The target is a bacterial DUF7768 domain-containing protein, and the sequence shown may be just one domain of it. Its site combines a helix rich in small and hydrophobic side chains, a strand carrying both charged and aromatic residues, and the adjoining loops.

Target sequence: MSERKKVFICSPFRGDMEGNARKAAGYCRTAWEKGVLPIAPHLLFPQFLNEGIEAERQAGLAMGLELLLCCDGVWVFGEATEGMASEIAFAVEHGIEVRFMEPESMEGGGADGDGAGADASDGE

The binder is a nanobody that starts as: QVQLVESGGALVQPGGSLRLSCAASGFSLRYILMRWYRQAPGKEREWVAGIIVVVNKPSYEDSVKGRFTISRDDARNTVYLQMNSLKPEDTAVYYCAARNIDGEYPLYRYEYWGQGTQVTVSS

In silico complex, binder last:
């Protein structure tokens, strides 16, 4: 059996953190449907790191770049923020393939793509 | 047909300023990494500055930080290098280079080069 390619999910987080996390989960669902293993540090690290503590924010950013180095590619969703720009630049510097995903590739973010019941129908 | 054309190289006195242009044709700039390199006589070509256009992310070699600024004009499909506080050691032929960073496009790793423009900083 072939191993799935690992794809770093690059999407907005700061600002509307809850809304952006929900969108990022949808992007991960889309990536899974396309046959890749999605890696989303901005969904993982906030589970145990506090974004409001500078040292913990910097640790999360650094660990995110470590995971990026383990990935076969980066998929970019939504409009780039400063944090996303840094991740894209890092990927380019290290020869990691970048793809800029079109809005239509995000249509899988609805209820049938979330793995939750009918209660997840708001999608955002 | 992809082409890059540099312009703006000149003779200038130490402490002076120049603005280099790199005009691109034959491709969309949105997903382009544009870089400036320079090569002095008898030396290897060295990276000076770069920009990832879609995210407007500039970067600079340490020796030019604070003196050089890279910018873009999307309407003219052009990237600029503003060089201030020029020193004799900045004397070189300056080249721009471009490659597509979007893995969806054919030849996304192929790098295109301009012909170069001469910058001379001398009293």
């Amino acid at each position: 059996m072939s191993e799935r390619k690992k794809v770093f999910i690059c999407s907005p987080f700061r600002g509307d953190m809850e809304g952006n996390a929900r969108k990022a989960a949808g992007y991960c669902r889309t990536a899974w449907e396309k046959g890749v293993l999605p890696i989303a540090p901005h969904l993982l690290f906030p589970q145990f790191l506090n974004e409001g503590i500078e040292a913990e924010r910097q640790a999360g950013l650094a660990m995110g770049l470590e995971l990026l180095l383990c990935c076969d590619g980066v998929w970019v969703f939504g409009e780039a923020t400063e944090g996303m720009a840094s991740e894209i630049a890092f990927a380019v510097e290290h020869g990691i393939e970048v793809r800029f995903m079109e809005p239509e590739s995000m249509e899988g973010g609805g209820a049938d793509g979330d793995g939750a019941g009918a209660d997840a129908s708001d999608g955002e | 047909q992809v082409q890059l054309v540099e312009s703006g190289g000149a003779l200038v006195q130490p402490g002076g300023s120049l603005r280099l242009s790199c005009a691109a044709s034959g491709f969309s700039l949105r997903y382009i990494l544009m870089r400036w390199y320079r090569q002095a006589p008898g030396k290897e070509r060295e990276w000076v500055a770069g920009i990832i256009v879609v995210v407007n992310k500039p970067s600079y070699e340490d020796s030019v930080k604070g003196r050089f600024t890279i910018s873009r004009d999307d309407a003219r499909n052009t990237v600029y290098l503003q060089m201030n506080s020029l020193k004799p050691e900045d004397t070189a032929v300056y080249y721009c280079a471009a490659r597509n960073i979007d893995g969806e496009y054919p030849l996304y790793r192929y790098e295109y080069w301009g012909q170069g423009t001469q910058v001379t900083v001398s009293s």

Every structure here is computed, and every verdict on binding is a prediction drawn from a modelled interface, with nothing measured. Numbering runs sequentially along each chain and follows no antibody scheme.

At the start, the binder's CDR2 lies along the target helix, while its Tyr31, Val54, Ile101 and Asp102 gather around target Phe100. In CDR3, Gly103 pairs backbone to backbone with target Val98. Each mutant is built on and compared with the reference, meaning the best design so far.

Problem: What does p.Arg99Met + p.Asp102Tyr do in CDR3?

Solution: It underperforms badly in silico. Binder Arg99 only grazes target Val92, whereas Asp102 rests against target Phe100. The mutant cannot be placed with confidence. A tyrosine may crowd the target's ring, but the two substitutions cannot be judged separately.

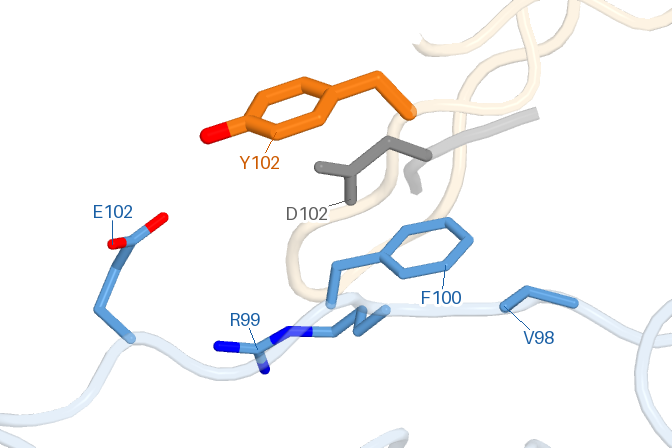
The p.Asp102Tyr substitution is overlaid on the reference pose near target Val98, Arg99, Phe100 and Glu102, with the old side chain gray, the new one orange and target residues blue. Dashes in these pictures mark polar contacts in a single prediction; the text follows the consensus of the predictions, so the two can differ.

Problem: How does p.Glu104Asn, a shorter and neutral side chain in CDR3, compare?

Solution: It comes out ahead in the prediction and becomes the reference. Glu104 forms a salt bridge with target Arg99. Asn104 instead lies against that arginine and hydrogen-bonds to the backbone of target Phe100. The pose shifts, and binder Asp102 gains a bond to the same backbone. Together, these bonds appear to be worth more than the charge pair.

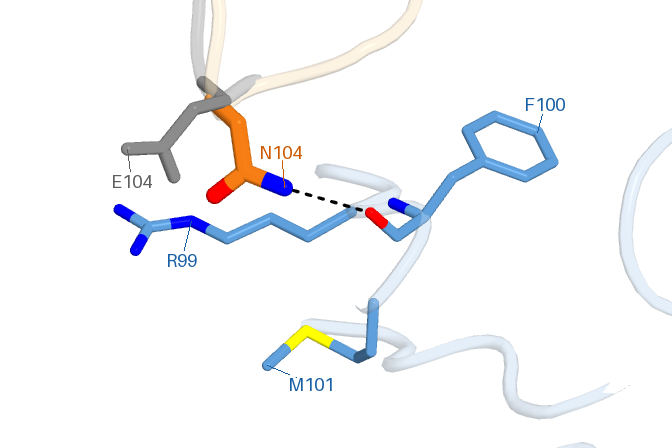
The p.Glu104Asn substitution is shown beside target Arg99, Phe100 and Met101.

Problem: What follows from p.Asp102Ile + p.Asn104Asp in the same loop?

Solution: Binding is predicted to weaken greatly. Both original residues hydrogen-bond to the backbone of target Phe100, and no reliable pose emerges without them. Isoleucine has no polar side chain and aspartate lacks the amide donor, so either change could disturb that bonding.

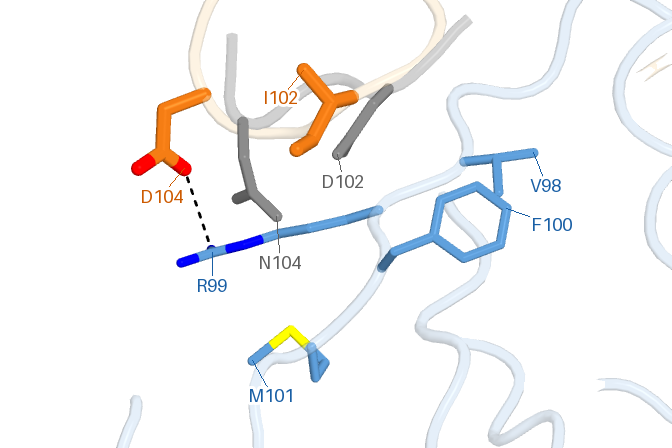
The pair p.Asp102Ile + p.Asn104Asp appears with target Val98 through Met101.

Problem: How does CDR3 respond to p.Gly103Pro + p.Tyr108Val?

Solution: The mutant falls far behind in the prediction. In the reference, Gly103 pairs with target Val98 and Tyr108 leans on target Glu97. The mutant docks differently, with Pro103 against target Ala89, Phe90 and Glu93, and Val108 without a lasting partner. Proline lacks a backbone NH and plausibly disrupts the strand pairing, although the lost tyrosine may also matter.

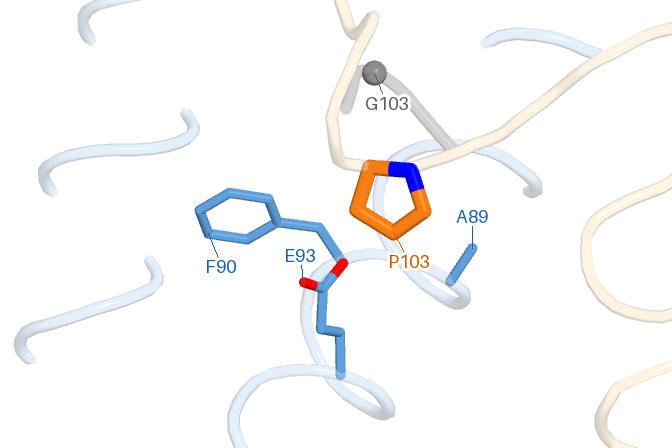
The p.Gly103Pro substitution is shown near target Ala89, Phe90 and Glu93, with the old binder overlaid on the new pose.

Problem: What about another CDR3 pair, p.Asn104Pro + p.Arg109Gly?

Solution: This pair underperforms by a wide margin in silico. It removes the side chains that bond to the target backbone at Phe100 and Gly95, respectively, and its placement is uncertain. Proline could also distort the loop, but this mutant cannot apportion the loss.

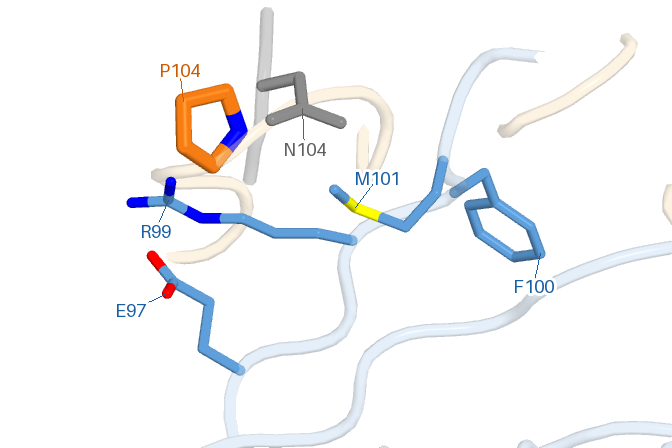
The p.Asn104Pro substitution is laid onto the reference pose beside target Glu97, Arg99, Phe100 and Met101.

Problem: Suppose p.Tyr31Met + p.Arg99Tyr removes a ring from CDR1 and adds one to CDR3. What happens?

Solution: Predicted binding is much weaker. Tyr31 touches target Phe100, while binder Arg99 scarcely reaches target Val92. The mutant has no dependable pose, so lost aromatic packing and added bulk in CDR3 both remain possible causes.

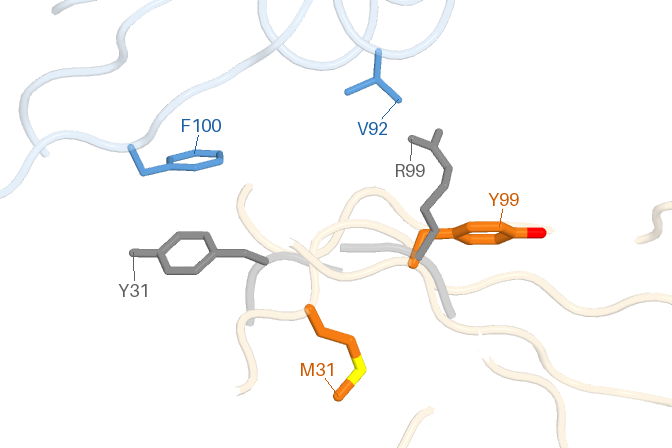
The pair p.Tyr31Met + p.Arg99Tyr is overlaid on the reference pose with target Val92 and Phe100.

Problem: Where does the conservative pair p.Arg30Lys + p.Ile52Leu, in CDR1 and CDR2, land?

Solution: It comes out about level in the prediction, and the reference stays. The pose shifts, and Lys30 loses the arginine's faint contact with target Glu79. Ile52 touches target Ala89 and Val92, whereas Leu52 keeps only Ala89. A similar aliphatic side chain seems adequate here.

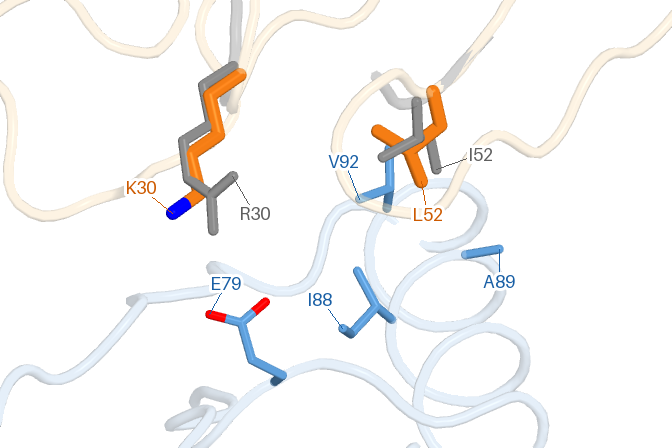
The pair p.Arg30Lys + p.Ile52Leu is shown with target Glu79, Ile88, Ala89 and Val92.

Problem: What is the effect of p.Lys57Tyr + p.Arg109Gly, in CDR2 and CDR3?

Solution: The mutant outperforms the reference in silico, and both substitutions are carried forward. Lys57 touches only target Ala89, but in a shifted pose Tyr57 covers Ala85, Ser86 and Ala89. Gly109 gives up the hydrogen bond to target Gly95. A flat ring probably suits these small helical side chains, though neither substitution is tested alone.

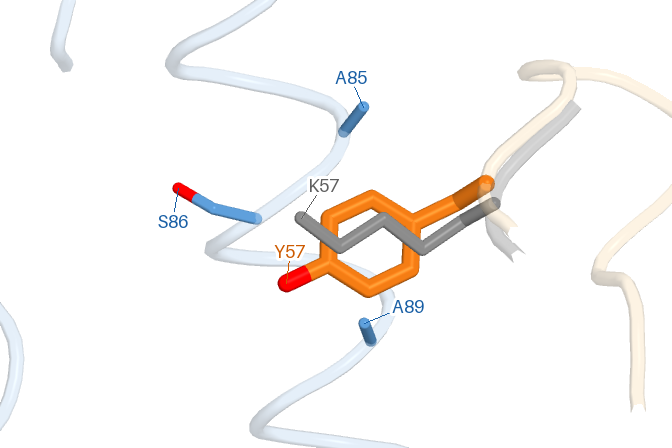
The p.Lys57Tyr substitution appears beside target Ala85, Ser86 and Ala89.

Problem: In this background, what does p.Asn104Glu do by returning glutamate to CDR3?

Solution: It is predicted to weaken binding. Glu104 still lies against target Arg99 and restores the salt bridge, but it loses the hydrogen bond to the backbone of target Phe100. For the second time, backbone bonding appears to count for more than matching the nearby charge.

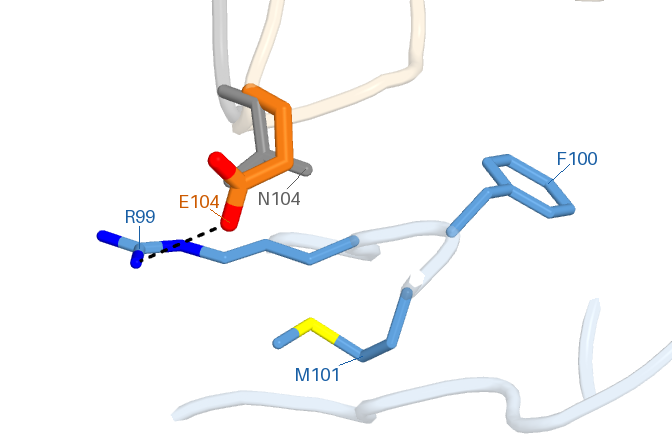
The p.Asn104Glu substitution is drawn with target Arg99, Phe100 and Met101.

Problem: How does p.Ile52Phe + p.Ile101Ala fare, with more bulk in CDR2 and less in CDR3?

Solution: The prediction puts it far behind. Ile52 contacts target Ala89 and Val92, and Ile101 spans target Val92 and Phe100. No convincing pose is found for the mutant. Phenylalanine may crowd the helix, alanine may leave a gap, or both.

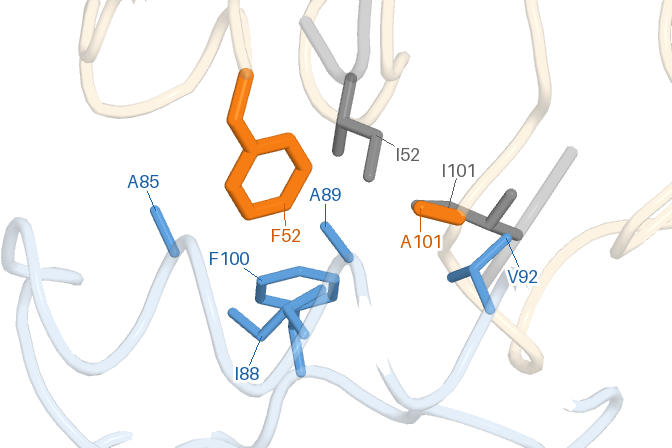
The pair p.Ile52Phe + p.Ile101Ala is shown with target Ala85, Ile88, Ala89, Val92 and Phe100.

Problem: What does p.Tyr31Val do on its own in CDR1?

Solution: It underperforms severely in silico. In this reference, Tyr31 rests on target Phe100 and hydrogen-bonds to target Glu102. With valine, the model settles on no trustworthy arrangement. The short side chain presumably cannot replace the ring's reach, and it has no hydroxyl.

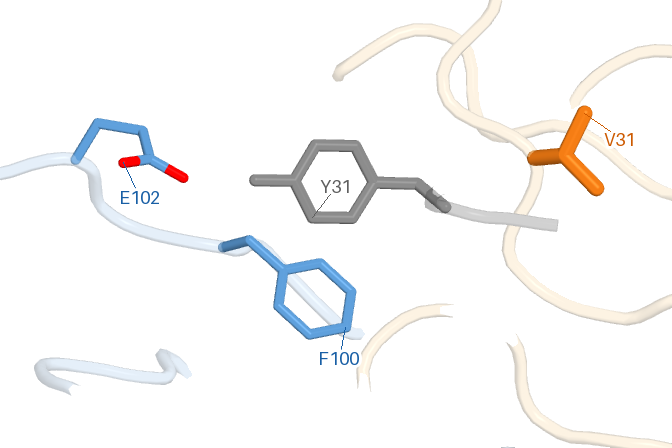
The p.Tyr31Val substitution is overlaid on the reference pose near target Phe100 and Glu102.

Problem: And p.Met34Ile, also in CDR1?

Solution: Predicted binding is essentially unchanged, and the substitution is not kept. Neither residue makes a persistent contact with the target, which fits a tolerated hydrophobic exchange outside the interface.

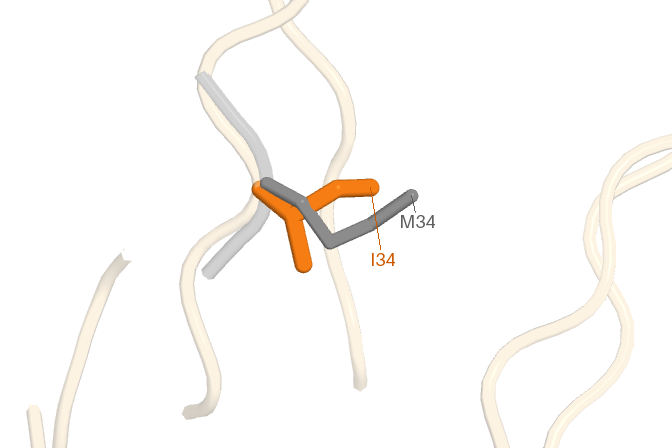
The p.Met34Ile substitution is shown with no target residue close enough to draw.

Problem: What happens when p.Gly103Arg adds a long, charged side chain to CDR3?

Solution: The mutant comes out behind in the prediction. Arg103 keeps glycine's backbone bond to target Val98 and adds a salt bridge with target Glu97, while binder Asn104 gains a hydrogen bond to target Arg99. However, Arg103 also lies against that target arginine. Repulsion between like charges, or the loss of glycine's flexibility, may outweigh the gains.

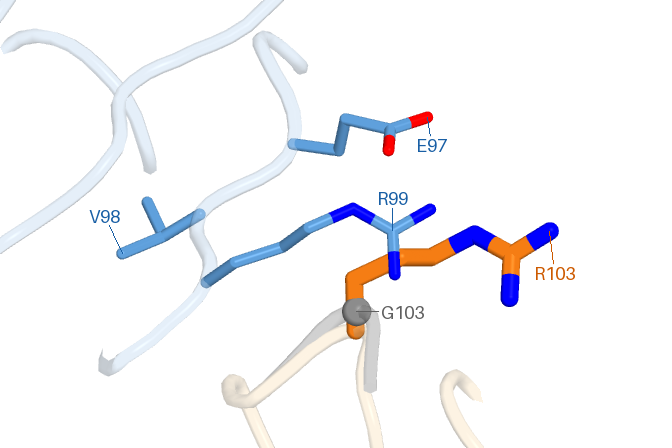
The p.Gly103Arg substitution appears with target Glu97, Val98 and Arg99.

Problem: How does the same loop take p.Ile101Pro?

Solution: A large drop in binding is predicted. Ile101 bridges target Val92 and Phe100, and the proline mutant has no well-defined pose. Proline probably fills that space poorly and may also bend the backbone leading into the strand contacts.

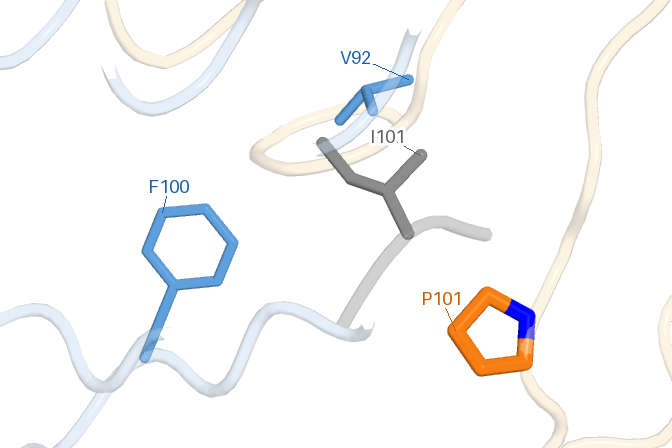
The p.Ile101Pro substitution is laid onto the reference pose beside target Val92 and Phe100.

Problem: What comes of smaller side chains in CDR1 and CDR3, with p.Tyr31Asn + p.Ile101Val?

Solution: The pair underperforms heavily in silico. In a shifted pose, Asn31 still touches target Phe100 but lacks the tyrosine's bond to target Glu102. Val101 keeps target Val92 and no longer reaches Phe100. Thinner packing around that ring is a likely cause, with each substitution's share unknown.

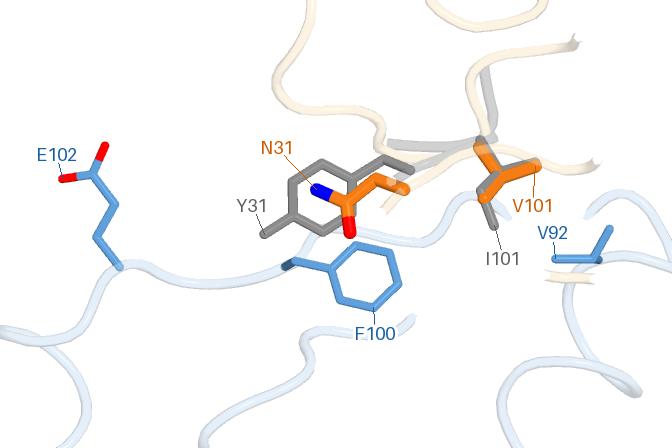
The pair p.Tyr31Asn + p.Ile101Val is drawn with target Val92, Phe100 and Glu102.

Problem: Where does p.Arg99Gln + p.Tyr105Ser, both in CDR3, stand?

Solution: It is predicted to strengthen binding and becomes the reference. Neither binder position holds a steady contact with the target before or after, so the contacts do not explain the gain.

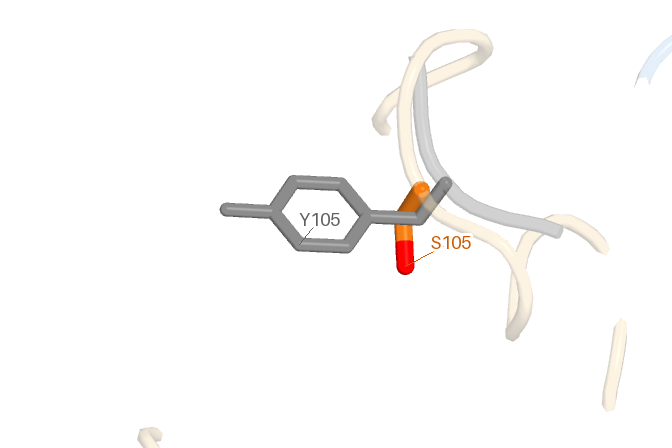
The p.Tyr105Ser substitution is shown with the old binder overlaid on the new pose and no target residue near enough to draw.

Problem: What does a positive charge from p.Ile101Arg do in CDR3?

Solution: The mutant comes out far behind in the prediction. Arg101 gives up isoleucine's contact with target Val92, while staying against Phe100, bonding to its backbone and forming a salt bridge with target Glu97. As the pose shifts, binder Arg30, Ile52 and Gly103 gain contacts with target Glu79, Ile88 and Phe100, respectively. Yet binder Asp102 loses its hold on target Phe100, and Gly103 its pairing with target Val98. The new contacts apparently cannot repay the lost hydrophobic bridge and the altered strand alignment.

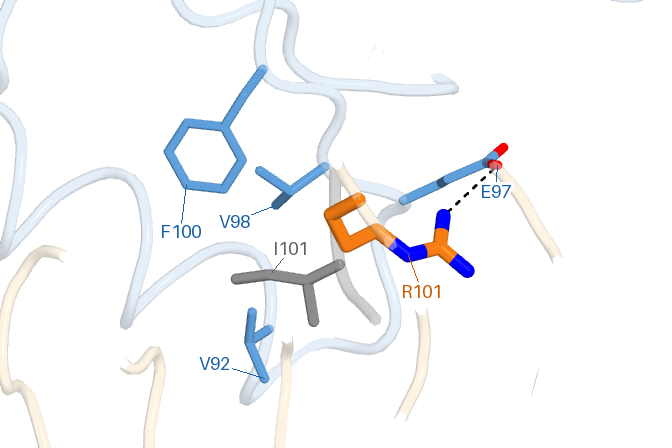
The p.Ile101Arg substitution appears with target Val92, Glu97, Val98 and Phe100.

The best design overall carries p.Lys57Tyr + p.Arg99Gln + p.Glu104Asn + p.Tyr105Ser + p.Arg109Gly. It far outperforms the start in silico, and its interface is modelled with confidence.

Final sequence: QVQLVESGGALVQPGGSLRLSCAASGFSLRYILMRWYRQAPGKEREWVAGIIVVVNYPSYEDSVKGRFTISRDDARNTVYLQMNSLKPEDTAVYYCAAQNIDGNSPLYGYEYWGQGTQVTVSS

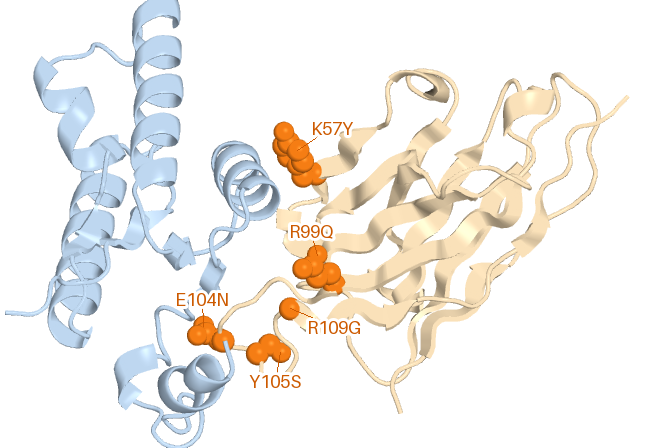
The whole final complex is shown with the target pale blue, the binder pale orange and the side chains that differ from the start as orange spheres.

What, then, does this target want from a binder? Around target Phe100 and Val92, the predictions favor hydrophobic cover, with tyrosine at binder position 31 and isoleucine at 101, alongside the unvaried Val54. On the target helix, they favor a medium aliphatic residue at binder position 52 and probably an aromatic ring at 57, with the unvaried Val55 nearby. Along the target strand, they favor hydrogen bonds to the backbone, made by binder Asp102, Gly103 and a neutral Asn104, while Tyr108 rests on neighboring target Glu97. The evidence for binder positions 52, 57, 102 and 108 comes only from paired substitutions, so it is less certain.

In the binder, the predictions argue against shrinking Tyr31, placing proline in the stretch from 101 to 104, and introducing arginine at 101 or 103 or glutamate at 104. Each of those charged residues forms a modelled salt bridge, yet the predictions prefer the uncharged residue that supplies close packing or backbone bonding.